# An antibody Fv on Exiguobacterium NsrR: the starting interface and a series of edits

The target is NsrR, an HTH-type transcriptional regulator from Exiguobacterium; the sequence shown may be only one domain of it. NsrR proteins are best known as bacterial repressors that respond to nitric oxide.

Target sequence: MRLKRATEHGLLTLLFLAHTSKSMTRRGEYVKTRDISLQCNISYEHLTKIISILGRAGLLRTRAGREGGVQLLPLSHTVRVGDVVALFERPLFPGTRYQVCALDQLLDVALISFFNTLNQVTIKQLADDLPPHFFLDIS

The binder is an antibody Fv, a VH paired with a VL.

Starting design, VH and VL: VH: EVQLVESGGGLVQPGGSLRLSCAASGFTYDDYYTHWVRQAPGKGLEWVAVVYSDGSITNYADSVKGRFTISADTSKNTAYLQMNSLRAEDTAVYYCSRVVLEGGELKEYWGQGTLVTVSS VL: DIQMTQSPSSLSASVGDRVTITCRASQDIESYLAWYQQKPGKAPKLLIYSVDKLASGVPSRFSGSRSGTDFTLTISSLQPEDFATYYCQQYGLETYSATFGQGTKVEIK

Predicted complex (target, then binder):
Amino acid sequence: MRLKRATEHGLLTLLFLAHTSKSMTRRGEYVKTRDISLQCNISYEHLTKIISILGRAGLLRTRAGREGGVQLLPLSHTVRVGDVVALFERPLFPGTRYQVCALDQLLDVALISFFNTLNQVTIKQLADDLPPHFFLDIS
Amino acid sequence: EVQLVESGGGLVQPGGSLRLSCAASGFTYDDYYTHWVRQAPGKGLEWVAVVYSDGSITNYADSVKGRFTISADTSKNTAYLQMNSLRAEDTAVYYCSRVVLEGGELKEYWGQGTLVTVSS
Amino acid sequence: DIQMTQSPSSLSASVGDRVTITCRASQDIESYLAWYQQKPGKAPKLLIYSVDKLASGVPSRFSGSRSGTDFTLTISSLQPEDFATYYCQQYGLETYSATFGQGTKVEIK
């Protein structure tokens, strides 16, 4: 299974932000966009695209300037892995599909099962289960 | 059966006040933004203000800062726009909108709009 | 403050035509750009966000692109239901501030 690169980067960005928010000494701090870029190995240009999608979805907010950056929103505490994957991968099946009914039905069941599996886990749960030092120590 | 309904519009004299409401029904989400967007007769769209569902984040267009206050009451599933020191240029249809992530899809809902007329 | 300048202010086109609408930002807004459609007497409808990402249920004949601070909405083959006014919107560059362009009216030729 190969997800779009944007999907992988979106998941990584949320995981990093969720991980970092646990270990920060001051709640409500913004994480610098350059730190996300470095830690997740995502180019700055591509990362701003990812952030604009996640921000529109209400998962994070941004602030410009020296004290600015990226901050998770409360929705990110309950968002499930499959919902984030769907946000980036949609549309998976544009409207009309193949006209082979049995094959289309089988593919629909498989797709439902795929997302049901991913939606058993929230982004927060996945971030909580990361090994120590999965991301570089950022204080 | 998801709905946003604006209310509280009407005729008011310059310098007056009105309070608009954006009542939501059929939504099952706890975390969302509510926006107010206005449209003067025959003119384009103008963003006015935003509030996060728990009231923790607000922002305003420069044209209304200091005169308008946005708020949210999650127990009533309603957002409010308190408009003070109204001017003729505030005459518009006021829409509220809500952006939600629903089943992995970004969805944006709008109300029908409520007319505010500021006239001597 | 960020200003969004649309062109043209109006255009006339026939069903099946390729239509292009341009929006220029007064400063770099990265990918924080959306497109809206509005029909008379109706609330606006989100078409595109993040420059080129289609909102739910929006037909694939709509597409968006960026070159620096210039943004383009393209309708590849205009349909009867596409006659409307279109607005660009910058969003989210600063915590949930937004600015609309002045609009582009697409009319039947």

Residues are numbered sequentially along each chain, not by an antibody scheme. Nothing here was measured in a lab: the structures are modelled, and each effect is called from how a structure prediction model scores the interface.

In the starting model, VL covers the target's helical stretch from Thr48 to Arg56. VL Asp52 forms a salt bridge with target Lys49, VL Tyr32 packs against Ser52, and VL Tyr91 packs on Arg56 while its side chain hydrogen-bonds to the backbone of Ser52. VH reaches the other side. Its Asp31, Tyr33 and Tyr52 sit over target Leu73, Pro74 and Leu75, and its CDR-H3 runs past Arg56, Ala57, Leu87 and Arg90. Target Arg56 is a hub, touched by both chains and paired with the acidic VH Glu108.

Each mutant below is built from the best design so far and compared with it.

1. The edit is VH Gly104 to Asn, in CDR-H3. Gly104 has no side chain to offer; it contributes a backbone-to-backbone hydrogen bond with target Leu87. The mutant is expected to be a much weaker binder, so the starting design stays in place. The model no longer places Asn104 reliably, so no new contact can be read. A likely reason is size: Asn brings a side chain to a spot where the backbone itself meets the target.

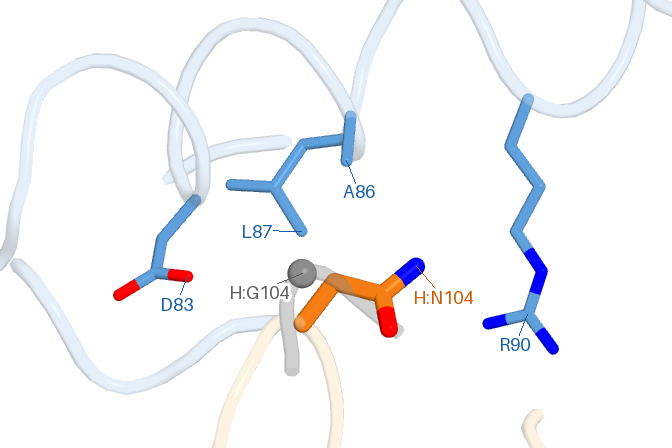
VH Gly104 to Asn near target Asp83, Ala86, Leu87 and Arg90, with the old side chain in gray, the new one in orange and the target's residues in blue. In every panel, a dashed line is a polar contact in that particular model; the discussion ignores those that don't recur across predictions.

2. Two edits come together: VH Asp31 to Asn in CDR-H1, and VL Thr95 to Asp in CDR-L3. Asp31 packs against target Pro74 and Leu75, while Thr95 only grazes Thr62. Much weaker binding is predicted for this mutant, and the best design so far is unchanged. Neither new residue has a trustworthy position. One edit removes a negative charge and the other adds one, but the contacts do not show which matters, or whether both do.

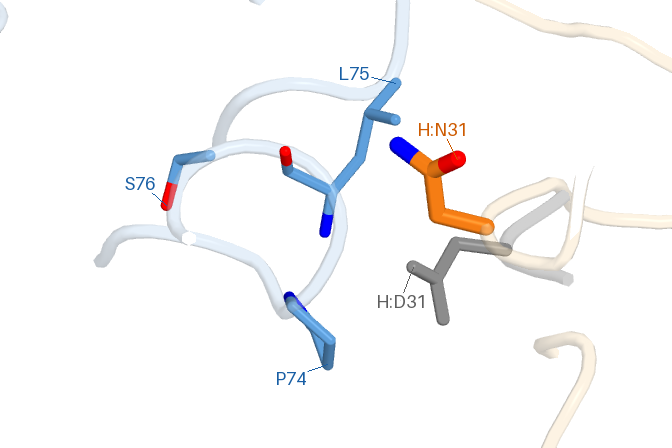
VH Asp31 to Asn, laid onto the earlier design's pose, with target Pro74, Leu75 and Ser76.

3. This mutant carries VH Tyr52 to Phe in CDR-H2 and VL Asp52 to Asn in CDR-L2. Tyr52 packs on target Pro74, and Asp52 holds the salt bridge with Lys49. It is expected to be a much weaker binder and is not carried forward. The model gives no dependable placement for either replacement. Asn is neutral and cannot keep a salt bridge with Lys49, which probably hurts, though the Phe edit may share the blame.

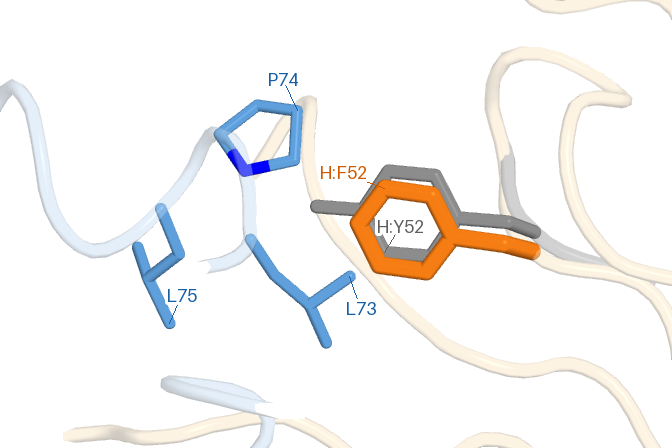
VH Tyr52 to Phe, laid onto the earlier design's pose, with target Leu73, Pro74 and Leu75.

4. Both edits are in CDR-L3: VL Tyr91 to Asn and VL Leu93 to Tyr. Tyr91 packs on target Arg56 and hydrogen-bonds to the backbone of Ser52; Leu93 lightly brushes Thr62 and Ala64. The prediction is again a much weaker binder, leaving the starting design as the best so far. The new contacts cannot be read with any confidence. Asn lacks the aromatic ring that lies on Arg56, a plausible cost, but the bulkier Tyr93 arrives at the same time and the two effects cannot be separated.

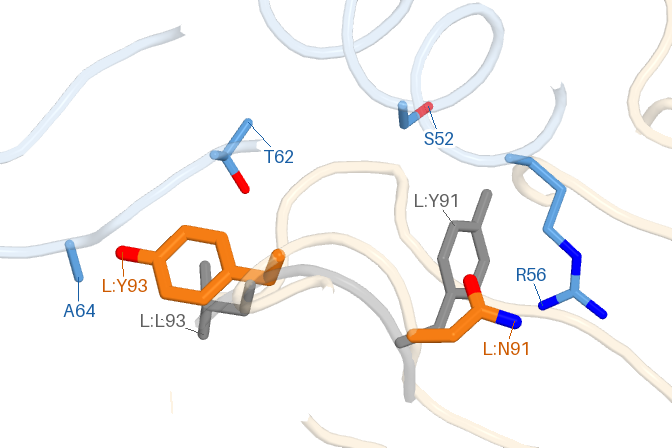
VL Tyr91 to Asn and VL Leu93 to Tyr, laid onto the earlier design's pose, with target Ser52, Arg56, Thr62 and Ala64.

5. The edit is VL Thr95 to Ser, in CDR-L3, where Thr95 makes only a marginal contact with target Thr62. This mutant is expected to be a stronger binder and becomes the best design so far. Ser95 itself has no lasting contact with the target. The changes are elsewhere: VH Leu101 now packs on Leu87, the VL Ser31 backbone hydrogen-bonds to Ser52, and VL Tyr91 hydrogen-bonds to Ser52, while VL Leu46 loses Arg56 and VL Ser50 loses its packing on Ile53. Ser is slightly smaller than Thr, but the contacts do not show how that would produce the gain.

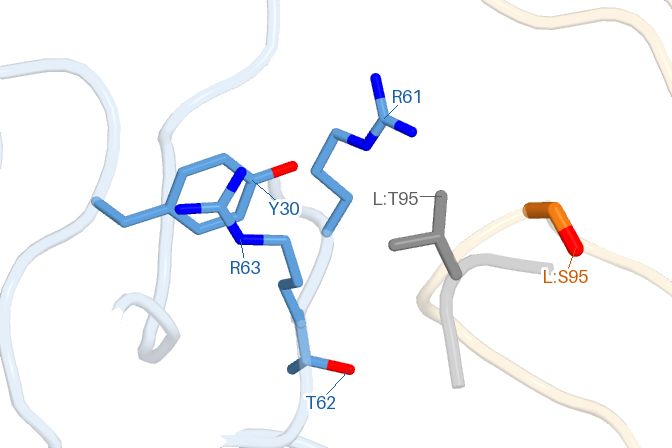
VL Thr95 to Ser, with target Tyr30, Arg61, Thr62 and Arg63.

6. VL Tyr32 to Phe, in CDR-L1, is the next edit. Tyr32 packs on target Ser52. The mutant is expected to be a much weaker binder, and the Ser95 design remains the best so far. Phe32 has no reliable modelled position. The edit removes only a hydroxyl group, so that polar group probably matters, yet the contacts listed for Tyr32 show packing alone and do not explain the size of the loss.

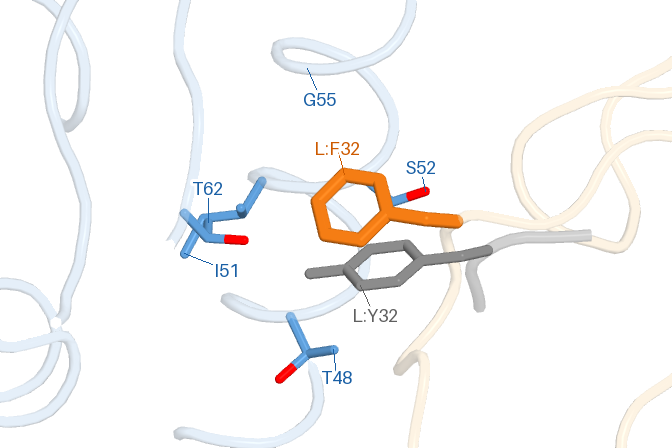
VL Tyr32 to Phe, with target Thr48, Ile51, Ser52, Gly55 and Thr62.

7. Two VL edits are combined: Lys53 to Ile in CDR-L2 and Gly92 to Ser in CDR-L3. Lys53 packs on target Ile53 and its side chain hydrogen-bonds to the backbone of Leu87; Gly92 has no persistent target contact in this design. A stronger binder is predicted, and the double mutant becomes the best design so far. Ile53 of VL now packs on target Lys49 and Ile53, while Ser92 still touches nothing steadily. VH Tyr52 gains a hydrogen bond to the backbone of Gly58 and VL Tyr96 packs on Gly58, though VL Tyr91 loses its bond to the Ser52 backbone. A nonpolar side chain suits a nonpolar neighbor such as target Ile53, which may help, but Ser92 cannot be ruled out as a contributor.

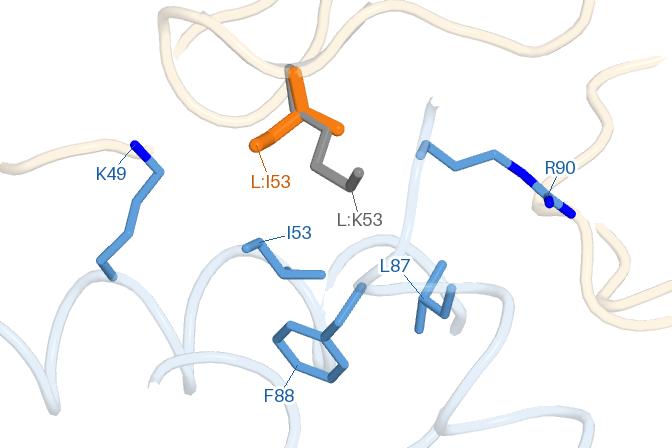
VL Lys53 to Ile, with target Lys49, Ile53, Leu87, Phe88 and Arg90.

8. The edit is VH Tyr33 to His, in CDR-H1. In the current model Tyr33 packs on target Gly58 and its side chain hydrogen-bonds to the backbone of Arg56. The mutant is expected to be a much weaker binder and is set aside. His33 cannot be placed with confidence. It has a smaller ring and no phenol hydroxyl, so it probably cannot replace both of Tyr33's roles.

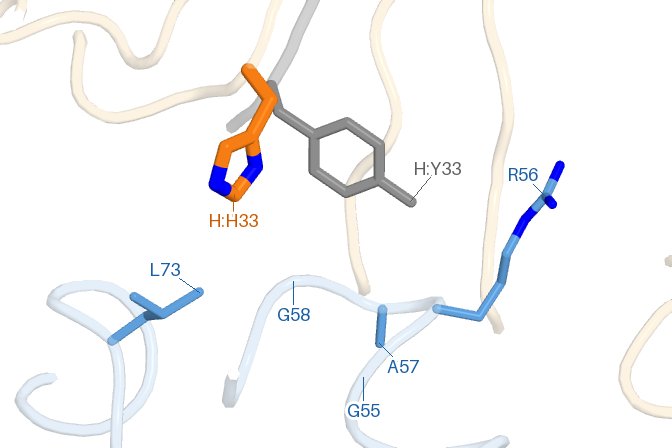
VH Tyr33 to His, laid onto the earlier design's pose, with target Gly55, Arg56, Ala57, Gly58 and Leu73.

9. VL Ser50 to Leu in CDR-L2 is paired with VL Tyr91 to Asp in CDR-L3. Ser50 hydrogen-bonds to target Lys49 through its backbone and also to Ser52; Tyr91 hydrogen-bonds to Ser52 and packs on Arg56. Binding is predicted to be much weaker, so the best design so far stands. Neither new side chain settles into a believable position. Leu cannot make a side-chain hydrogen bond and Asp has no aromatic ring, so either edit could plausibly do harm.

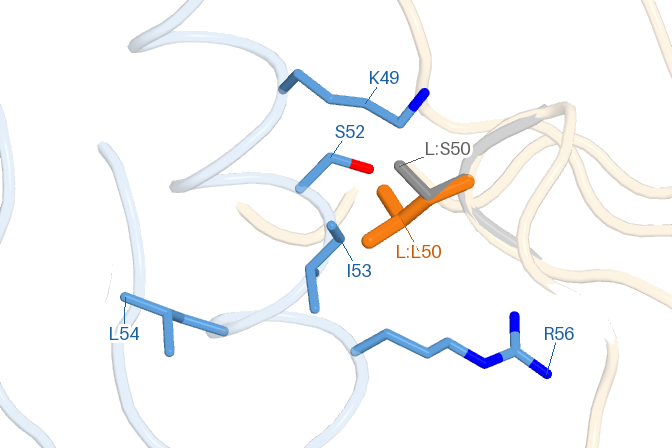
VL Ser50 to Leu, laid onto the earlier design's pose, with target Lys49, Ser52, Ile53, Leu54 and Arg56.

10. VH Leu106 to Asn changes a CDR-H3 residue that packs on target Arg56 and Ala57. This mutant is expected to be a much weaker binder, and nothing is carried forward. The model is unsure where Asn106 goes. Replacing a greasy side chain with a polar one probably costs the packing against Ala57.

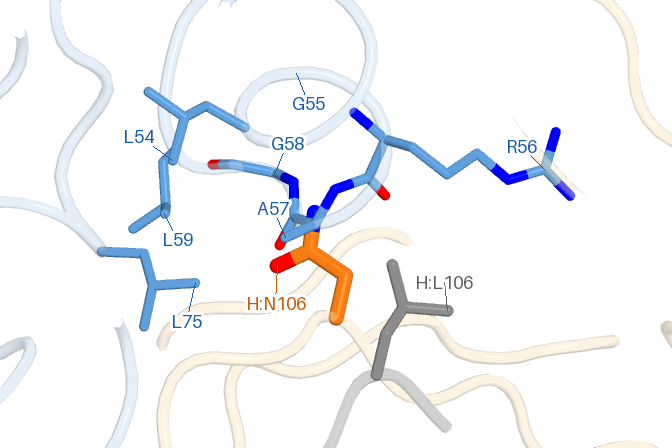
VH Leu106 to Asn, laid onto the earlier design's pose, with target Leu54 to Leu59 and Leu75.

11. The edits are VH Tyr52 to His and VL Asp52 to Met. Tyr52 now packs on target Leu73 and Pro74 and hydrogen-bonds to the backbone of Gly58 and Leu75; Asp52 still pairs with Lys49. The double mutant is predicted to bind much more weakly and is dropped. No firm contacts emerge for His52 or Met52. Met has no charge to offer Lys49, a likely cost, but His52 changes at the same time and its share is unknown.

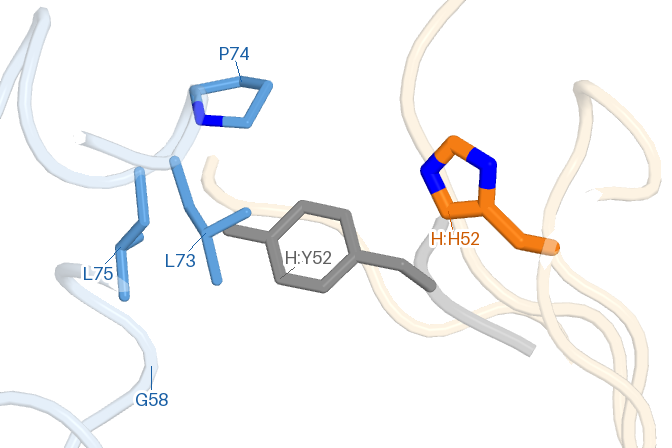
VH Tyr52 to His, with target Gly58, Leu73, Pro74 and Leu75.

12. VH Tyr33 is edited again, this time to Glu. It still packs on target Gly58 and hydrogen-bonds to the Arg56 backbone. The Glu mutant is expected to be a much weaker binder, and the best design so far does not change. Glu33 makes only glancing contact with Gly58. Nearby, VH Tyr52 loses its bond to the Gly58 backbone, VH Leu106 its packing on Ala57, and VL Gln89 its bond to Arg56. Glu has no aromatic ring, which probably explains the lost packing.

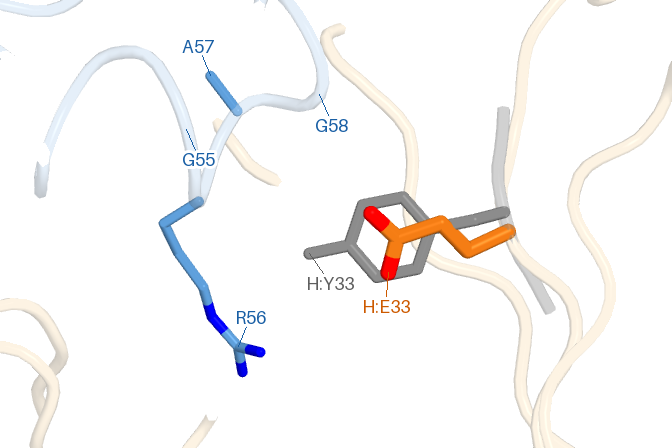
VH Tyr33 to Glu, with target Gly55, Arg56, Ala57 and Gly58.

13. This mutant combines VH Tyr52 to Met in CDR-H2 with VL Gln89 to Glu in CDR-L3. Tyr52 packs on target Leu73 and Pro74 and hydrogen-bonds to the backbone of Gly58 and Leu75, while Gln89 hydrogen-bonds to Arg56. It is expected to be a stronger binder and becomes the best design so far. Met52 packs on Leu73 and Leu75, and Glu89 forms a salt bridge with Arg56. The opposite charges of Glu and Arg are a likely source of help, and Met is a nonpolar match for the two leucines, but the gain cannot be divided between them.

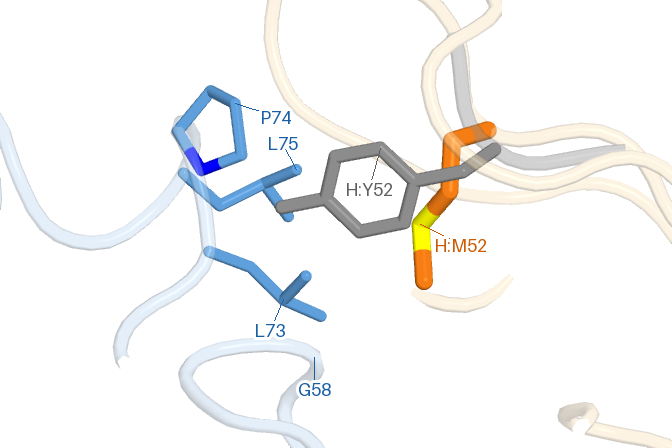
VH Tyr52 to Met, with target Gly58, Leu73, Pro74 and Leu75.

14. The edit is VL Glu30 to Phe, in CDR-L1. Glu30 is only in loose contact with target Tyr44 and Thr48. Much weaker binding is predicted, and the mutant is not kept. Phe30 packs on Asp83, and the whole binder adopts a different pose. A large hydrophobic side chain may favor another way of docking, so this is not a simple local swap.

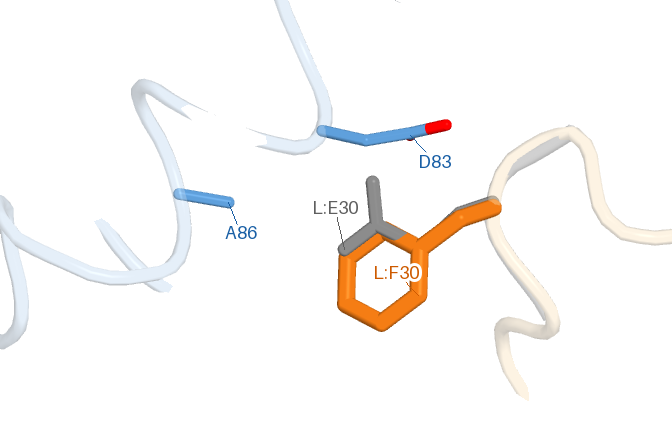
VL Glu30 to Phe, with the old binder laid onto the new pose, and target Asp83 and Ala86.

15. VL Ser50 to Thr is combined with VL Tyr96 to His. Ser50 hydrogen-bonds to Lys49 through its backbone and to Ser52. Tyr96 packs on target Gly58, Arg61 and Leu73 and hydrogen-bonds to the backbone of Gly55 and Leu60. The pair is expected to make a much weaker binder, so the Met52/Glu89 design holds. Thr50 keeps the Ser52 bond and packs on Lys49 and Ile53, but His96 merely skims Arg61. VH Tyr33 also gives up Arg56 and Gly58 for Leu73, and VH Asp31 trades a Thr78 bond for packing on Pro74. The smaller His ring probably cannot span Tyr96's contacts, though Thr50 is not cleared.

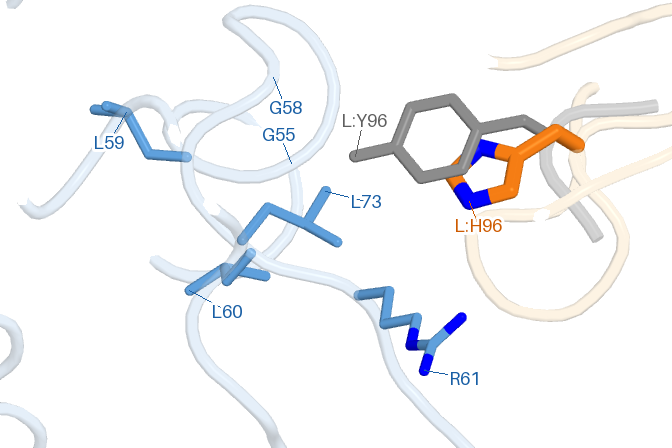
VL Tyr96 to His, with target Gly55 to Arg61 and Leu73.

16. VL Tyr91 to Glu is tested alone. Tyr91 hydrogen-bonds to target Ser52 and packs on Arg56. The mutant is expected to be a weaker binder, by a clear but less drastic margin, and the best design so far stays. Glu91 does form a salt bridge with Arg56. In exchange, VL Tyr49 loses Ile53, the VL Ser50 backbone loses Lys49, and VL Tyr96 loses its packing on Arg61. Arg56 already has acidic partners in VL Glu89 and VH Glu108, so a further one probably does not repay the lost aromatic ring.

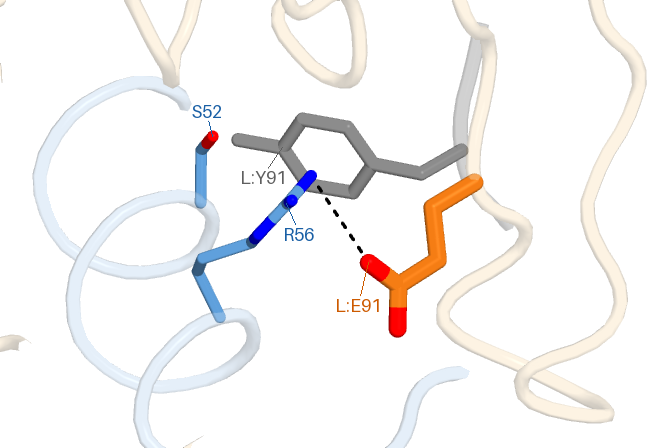
VL Tyr91 to Glu, with target Ser52 and Arg56.

17. The edits are VH Tyr33 to Phe and VL Ser50 to Lys. Tyr33 packs on target Gly58 and hydrogen-bonds to the Arg56 backbone; Ser50 bonds to Lys49 through its backbone and to Ser52. This mutant is predicted to be a much weaker binder and is not carried forward. Neither replacement can be located with confidence. Phe lacks the hydroxyl needed for Tyr33's hydrogen bond, and Lys50 puts a positive charge near target Lys49, so both are plausible causes.

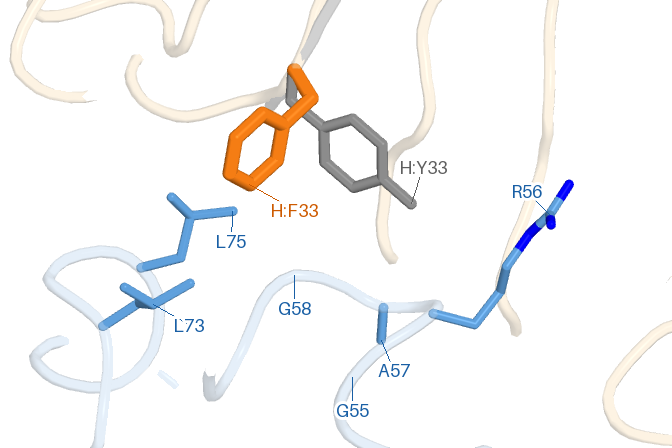
VH Tyr33 to Phe, laid onto the earlier design's pose, with target Gly55 to Gly58, Leu73 and Leu75.

The overall best is therefore the mutant from paragraph 13. It carries VH Met52 and VL Ile53, Glu89, Ser92 and Ser95, and is expected to be a much stronger binder than the starting design.

Final design, VH and VL: VH: EVQLVESGGGLVQPGGSLRLSCAASGFTYDDYYTHWVRQAPGKGLEWVAVVMSDGSITNYADSVKGRFTISADTSKNTAYLQMNSLRAEDTAVYYCSRVVLEGGELKEYWGQGTLVTVSS VL: DIQMTQSPSSLSASVGDRVTITCRASQDIESYLAWYQQKPGKAPKLLIYSVDILASGVPSRFSGSRSGTDFTLTISSLQPEDFATYYCEQYSLESYSATFGQGTKVEIK

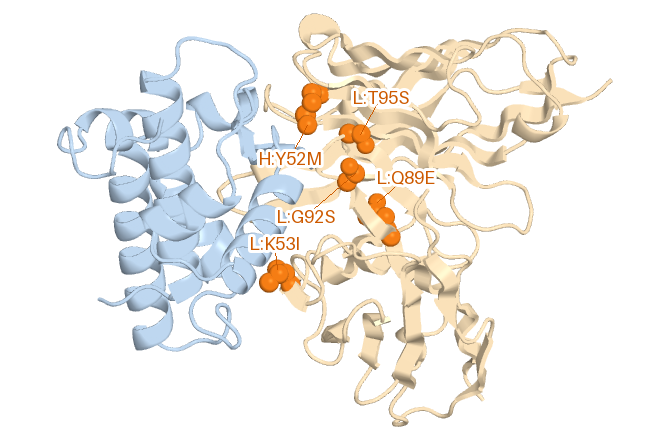
The whole final complex, with the target in pale blue, the binder in pale orange and the side chains that differ from the start as orange spheres.

What does this target want from a binder? The predictions favor an aromatic residue with a hydroxyl at VH 33, facing Arg56 and Gly58: His and Glu each fail alone, and Phe fails alongside another edit. VL 32 also favors Tyr over Phe. At VL 91, Tyr looks better than Glu, and the mutants with Asn or Asp there also do poorly, though each carries a second edit. Tyr at VL 96 looks valuable for its broad contacts, but its only replacement came with a change at VL 50.

Target Arg56 welcomes acidic partners, as VH Glu108 and VL Glu89 suggest, but not at the expense of VL Tyr91. Target Lys49 probably wants the negative charge of VL Asp52; both neutral replacements fail, each beside a change at VH 52. Near target Leu73 and Leu75, Met at VH 52 appears in a favorable pair, while Phe and His appear in unfavorable ones, so that preference is tentative. A nonpolar residue at VL 53, next to target Ile53, carries similar doubt.

In CDR-H3, the predictions favor keeping Gly at VH 104, where the backbone meets Leu87, and a greasy Leu at VH 106 against Ala57. They advise against a large hydrophobic residue at VL 30, where Phe shifts the whole pose. VL Ser50 is best left alone for now, since all three mutants that change it do badly, but never with that edit by itself. Small changes at the rim can still matter: Ser at VL 95 is favored over Thr, for reasons the contacts do not reveal.